Substitutions in a two-helix minibinder against a restriction endonuclease subunit S

The target is a bacterial restriction endonuclease subunit S, possibly one domain of it; in type I restriction enzymes, this subunit recognizes the DNA sequence. The binder is a 74-residue minibinder. Structures and outcomes alike are computed, not measured: the effect of each substitution is inferred from how a structure prediction model rates the interface. Whether any of these designs really binds is unknown.

Target sequence: LLKRLWFCSKIQLFYVEKNAFSLKNTLVWFQQKVENLFKVTRGQVLNTNKLKEFPSEKYKYPVFSSKTVNKGLLGYYNEYLFEDAITWTTDGYAGDVNYRKGKFYPTNVCGVLINYEFSNHGVAKSLSLVTHKFVSKGAIPKLMNNVMANIDFYLSKDSLEMQKISKFIELFNGDISLLKRK

Starting binder sequence: DEEEEEMFEKLMEMFEEKMEAFEELKEDMQEKMEENPDATEEQIQFLNKFIESLEDDMLDNMEKQGEEFEEMME

In its modelled pose, the starting design lays two helices, joined by a loop, against the target. Binder F22 and L25 on helix 1 and L54 and M58 on helix 2 meet target F168, with target I165 and F172 close by. Binder F46, L47 and F50 cover target W29. Charged pairs frame this greasy center: binder D28 with target K164, K32 with D158, and D57 with K125. Near the helix ends, binder E16 pairs with target K10, and E67 and E70 with R4.

1. The first mutant carries one substitution, E to K at position 68, late in helix 2, where the glutamate rests against target I176. It underperforms the starting design in silico, so the starting design remains the incumbent. K68 still touches I176, but the pose moves and binder E16 loses its salt bridge to target K10. A likely reason is charge: this end of the target is rich in lysine and arginine, which suits an acidic residue better than a basic one.

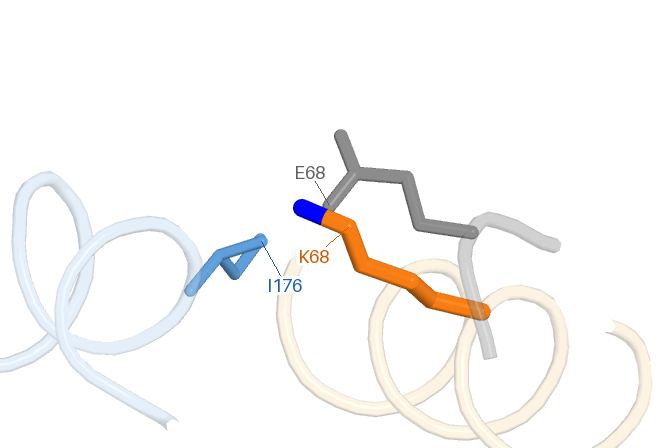
Close-up of E68K beside target I176, with the old side chain gray, the new one orange and the target blue. Dashes in these pictures mark polar contacts in a single prediction; the description keeps to bonds found in a majority of the models.

2. The next mutant combines D to S at position 28, E to D at position 42 and E to D at position 68. In the incumbent, D28 forms a salt bridge with target K164, E42 lies against Y154 and E68 against I176. The predicted effect is negative, and the incumbent stays. S28 has no lasting contact with the target, while the shorter D42 and D68 only graze their old partners. Losing the charge opposite K164 probably hurts, though the three changes cannot be separated.

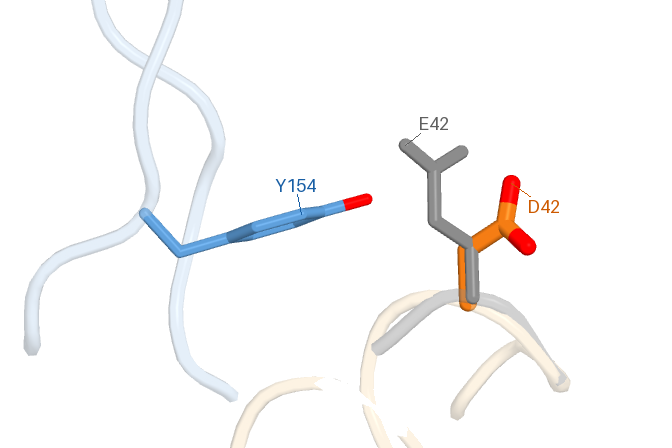
Close-up of E42D near target Y154, with the old binder laid onto the new pose.

3. Here F becomes Y at position 22, M becomes L at position 29 and Q becomes L at position 43. F22 sits on target F168, and M29 makes only marginal contact around W29, E161 and I165. Q43 touches L27 and Y154 and hydrogen-bonds to the backbone of W29. The modelled interface improves, and this triple mutant becomes the incumbent. Y22 keeps F168, L29 now rests on W29, and L43 gives up the hydrogen bond but covers L27, W29 and Y154. More nonpolar surface around W29 is a plausible reason, but no single substitution can claim the gain.

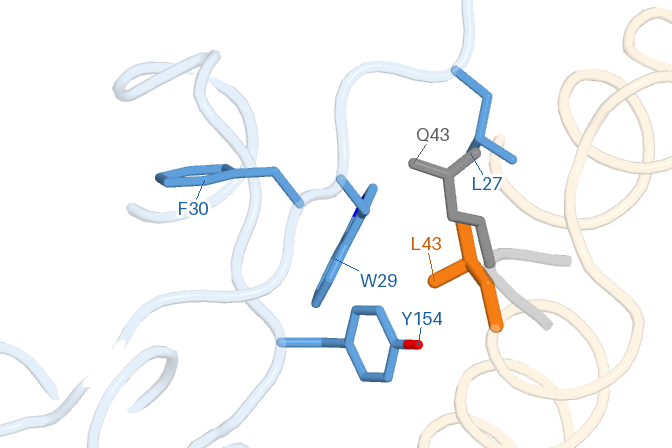
Close-up of Q43L with target L27, W29, F30 and Y154.

4. A single substitution, K to W at position 18, replaces a helix 1 lysine that lies along target L171. This mutant underperforms the incumbent, which is retained. W18 actually gains contacts, reaching L171 and F172 and hydrogen-bonding to D175. Yet the pose moves, and binder L29 comes away from target W29. The bulk of tryptophan may cost more elsewhere than it earns locally.

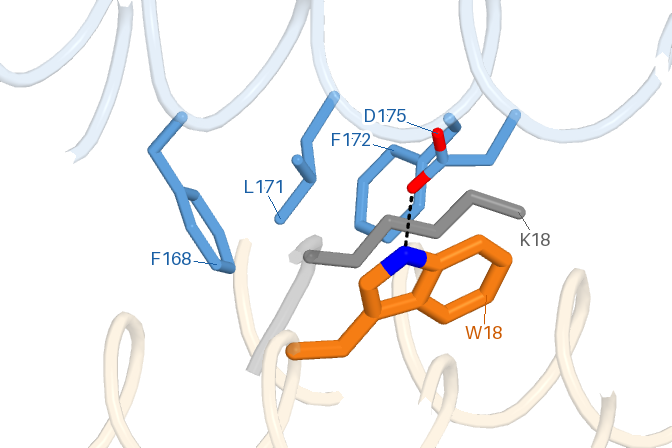
Close-up of K18W with target F168, L171, F172 and D175.

5. Three substitutions come together: Y to W at position 22, D to S at position 57 and F to L at position 69. Y22 covers target F168, D57 forms a salt bridge with K125 and touches F172, and F69 just reaches I176. In silico there is a large predicted loss, and the incumbent stands. W22 keeps F168 and L69 changes little, but S57 retains only a hydrogen bond to K125. The pose also moves, breaking the salt bridge between binder E24 and target K164. Loss of negative charge facing K125 is a reasonable suspect, not an isolated cause.

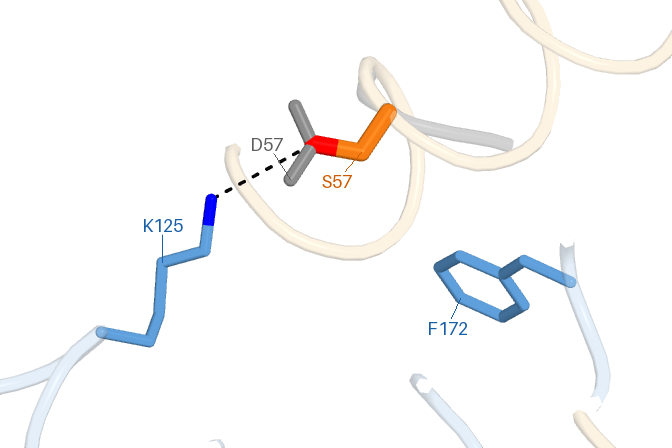
Close-up of D57S with target K125 and F172, the old binder laid onto the new pose.

6. This mutant pairs two tyrosines with an asparagine: F to Y at position 46, L to Y at position 54 and Q to N at position 65. F46 fills a site made by target W29, S126, L129 and Y154; L54 touches K125, I165, F168 and I169; Q65 hydrogen-bonds to the backbone of G174. The modelled interface deteriorates badly, and the incumbent is kept. The model no longer settles on a reliable placement, so no new contacts can be read. Adding polar hydroxyls at two largely nonpolar sites may contribute.

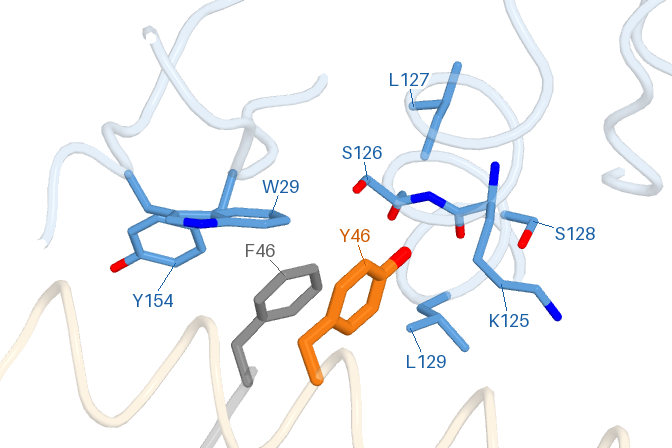
Close-up of F46Y laid onto the earlier design's pose, with target W29, K125, S126, L127, S128, L129 and Y154.

7. Next come L to R at position 29, I to V at position 44 and L to I at position 54. L29 rests on target W29, I44 only brushes L27, and L54 touches K125, I165, F168 and I169. The mutant falls far behind the incumbent, which does not change. R29 turns up against target L23, V44 has no lasting partner, and I54 meets F21 and F168 in a displaced pose. Putting a charge where a nonpolar residue met W29 is the likeliest problem, although the other two changes may add to it.

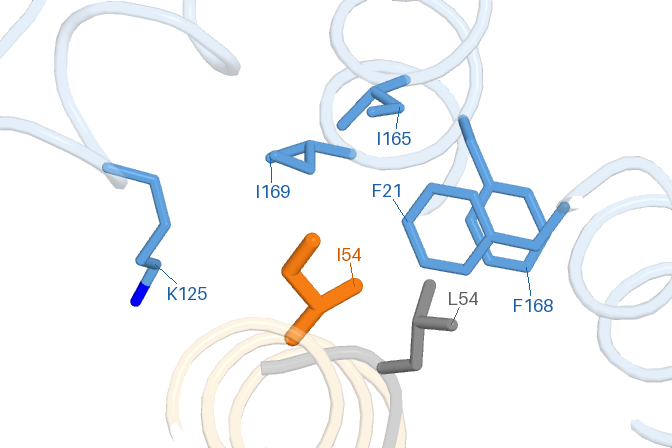
Close-up of L54I with target F21, K125, I165, F168 and I169, the old binder laid onto the new pose.

8. One substitution is made, L to I at position 25, in the middle of helix 1, where the leucine touches target K164, I165 and F168. The predicted effect is positive, and I25 is carried forward in the new incumbent. It touches the same three residues, so the contacts do not explain the gain; a subtle difference in side-chain shape is possible.

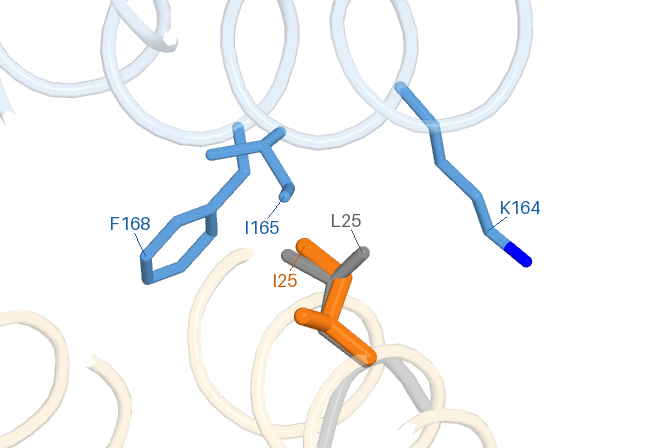
Close-up of L25I with target K164, I165 and F168, the old binder laid onto the new pose.

9. This mutant has E to G at position 6, E to D at position 24 and M to Y at position 62. E6 is only marginally near target R181, E24 both touches K164 and forms a salt bridge with it, and M62 has no lasting contact. It underperforms, leaving the incumbent in place. D24 keeps the salt bridge but loses the broader contact with K164, while G6 and Y62 engage nothing. The shorter acid may hold K164 less well, though its share of the loss is unknown.

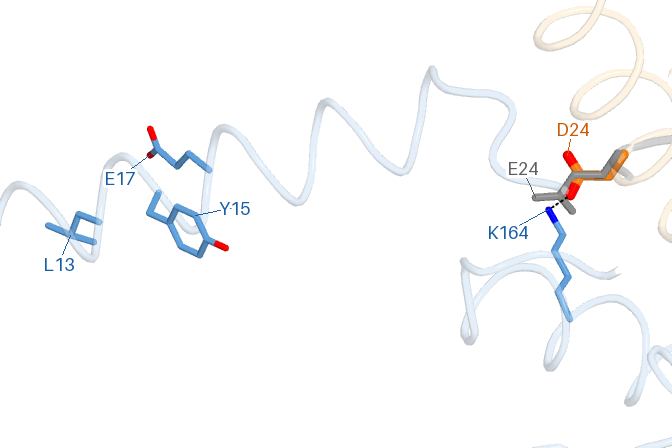
Close-up of E24D with target L13, Y15, E17 and K164.

10. M to L at position 7, K to N at position 26 and E to Q at position 63 are combined, at three sites without lasting target contacts. The predicted effect is neutral, and the incumbent stays. L7 merely brushes target L178, L179 and K182; N26 and Q63 remain free. Sites so lightly involved plausibly tolerate such changes.

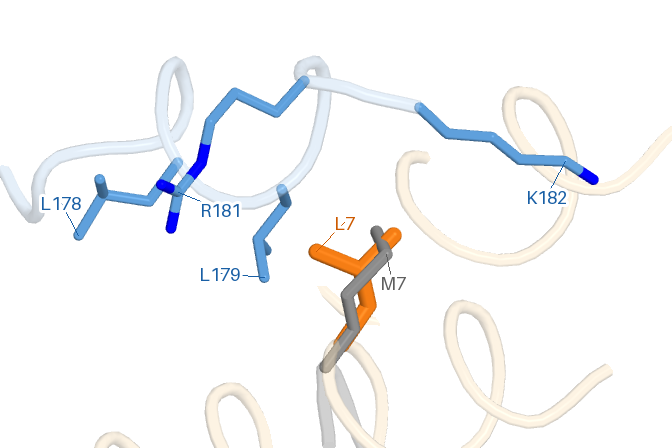
Close-up of M7L with target L178, L179, R181 and K182.

11. E to D at position 20 shortens a helix 1 acid that only skims target I11. The mutant performs about as well as the incumbent, which is retained. D20 has no lasting contact, consistent with a position that contributes little directly.

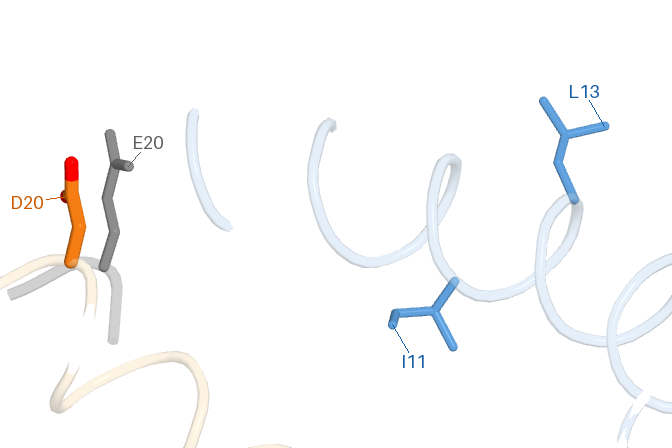
Close-up of E20D with target I11 and L13.

12. E to R at position 16 reverses a charge that, in the incumbent, has no lasting target partner. In silico the change is close to nil, and the incumbent remains. R16 finds no partner either, so the reversal probably has little to act on.

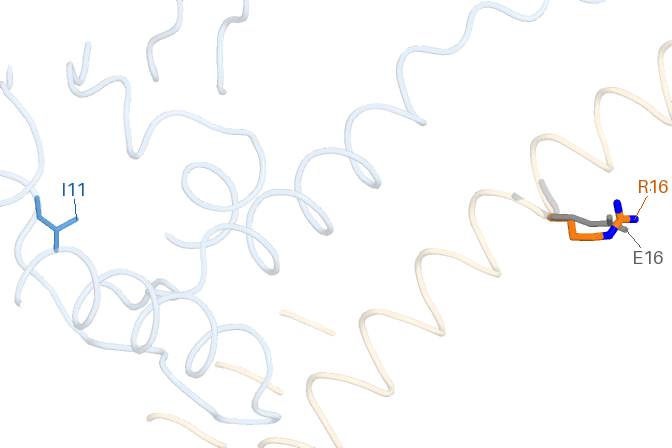
Close-up of E16R with target I11.

13. F to W at position 46 enlarges the aromatic ring set among target W29, S126, L129 and Y154. The modelled interface neither improves nor deteriorates noticeably, and the incumbent holds. W46 keeps all four contacts, which suggests that the site accepts either large, mostly nonpolar aromatic.

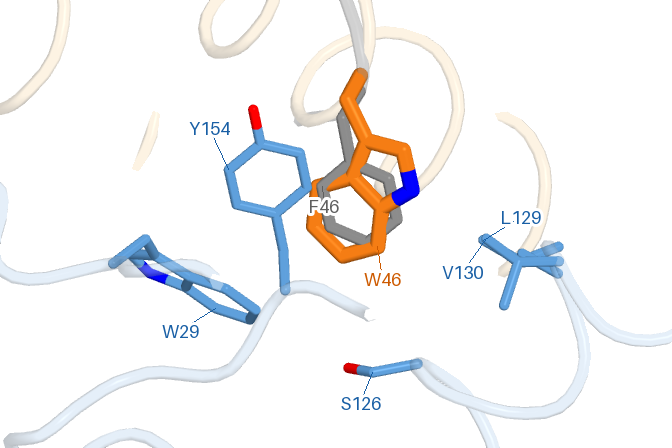
Close-up of F46W with target W29, S126, L129, V130 and Y154.

14. L to K at position 11 places a charge on helix 1 where the leucine has no lasting target contact. There is a predicted loss, so the incumbent is unchanged. K11 touches nothing on the target either, yet the pose moves and binder E17 leaves target L171. The contacts at position 11 do not explain the result.

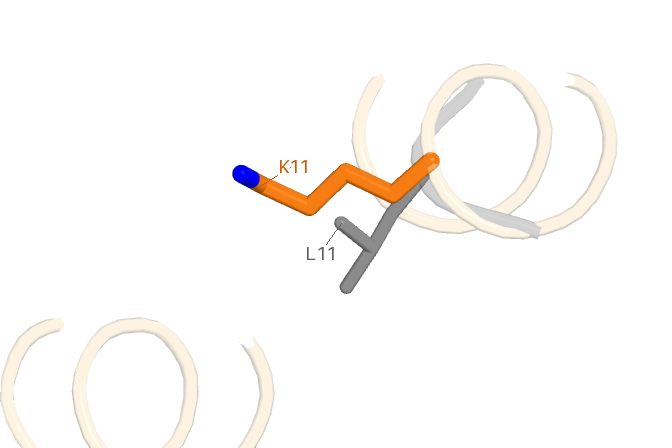
Close-up of L11K, the old binder laid onto the new pose, with no target residue near enough to be drawn.

15. E to S at position 17, I to V at position 25 and L to E at position 29 all fall on helix 1. E17 lies against target L171, I25 against K164, I165 and F168, and L29 against W29. The modelled interface deteriorates sharply; the incumbent stays. The placement is too uncertain to assign new contacts. A negative charge in place of the nonpolar L29 is a likely contributor, but the bundle hides each share.

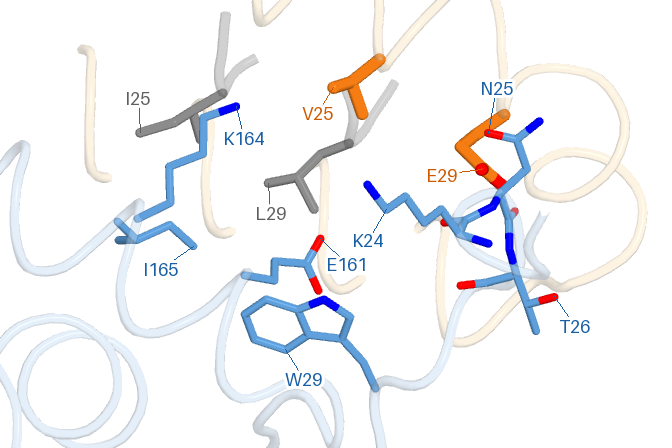
Close-up of I25V and L29E laid onto the earlier design's pose, with target K24, N25, T26, W29, E161, K164 and I165.

16. The mutant joins M to Y at position 19, I to T at position 25 and E to I at position 42. M19 has no lasting contact, I25 touches target K164, I165 and F168, and E42 only grazes Y154. It does far worse than the incumbent in silico, and the incumbent is kept. Again the model gives no dependable placement. T25 is smaller and more polar than isoleucine, a poor match for I165 and F168, but the other two changes may matter as well.

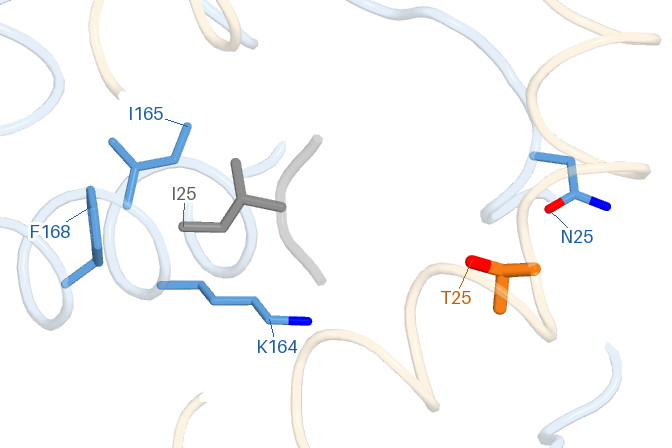
Close-up of I25T laid onto the earlier design's pose, with target N25, K164, I165 and F168.

The best design overall is the incumbent from mutant 8, which differs from the start by F22Y, L25I, M29L and Q43L. Its predicted gain over the starting design is large, and its modelled interface is confident.

Final binder sequence: DEEEEEMFEKLMEMFEEKMEAYEEIKEDLQEKMEENPDATEELIQFLNKFIESLEDDMLDNMEKQGEEFEEMME

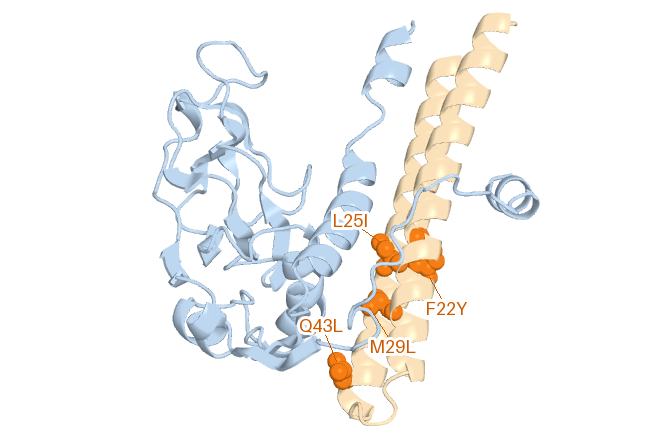
The whole final complex, with the target pale blue, the binder pale orange and the side chains that differ from the start shown as orange spheres.

What this target wants, according to the predictions, is a nonpolar core with charges matched at its edges. On helix 1, position 25 favors isoleucine over leucine against I165 and F168; valine and threonine appear only in mutants that fail badly alongside other changes. Position 29 seems to want a nonpolar residue against W29, since both charged replacements sit in much poorer mutants. At position 22, tyrosine serves well on F168, while tryptophan remains unresolved.

On helix 2, L43, L47 and F50 surround W29, and position 46 takes phenylalanine or tryptophan equally well; tyrosine there is doubtful. L54 is best left alone, as both replacements came in failing bundles. Acids suit the target's lysines: E24 facing K164 and D57 facing K125. Shortening the first or neutralizing the second is best avoided, though neither was tested alone.

Positions 16 and 20 tolerate change, but missing contacts do not guarantee freedom, as L11K shows. Nor do extra contacts guarantee a gain: K18W adds them and still loses ground. The predictions favor keeping the pose intact over filling every gap.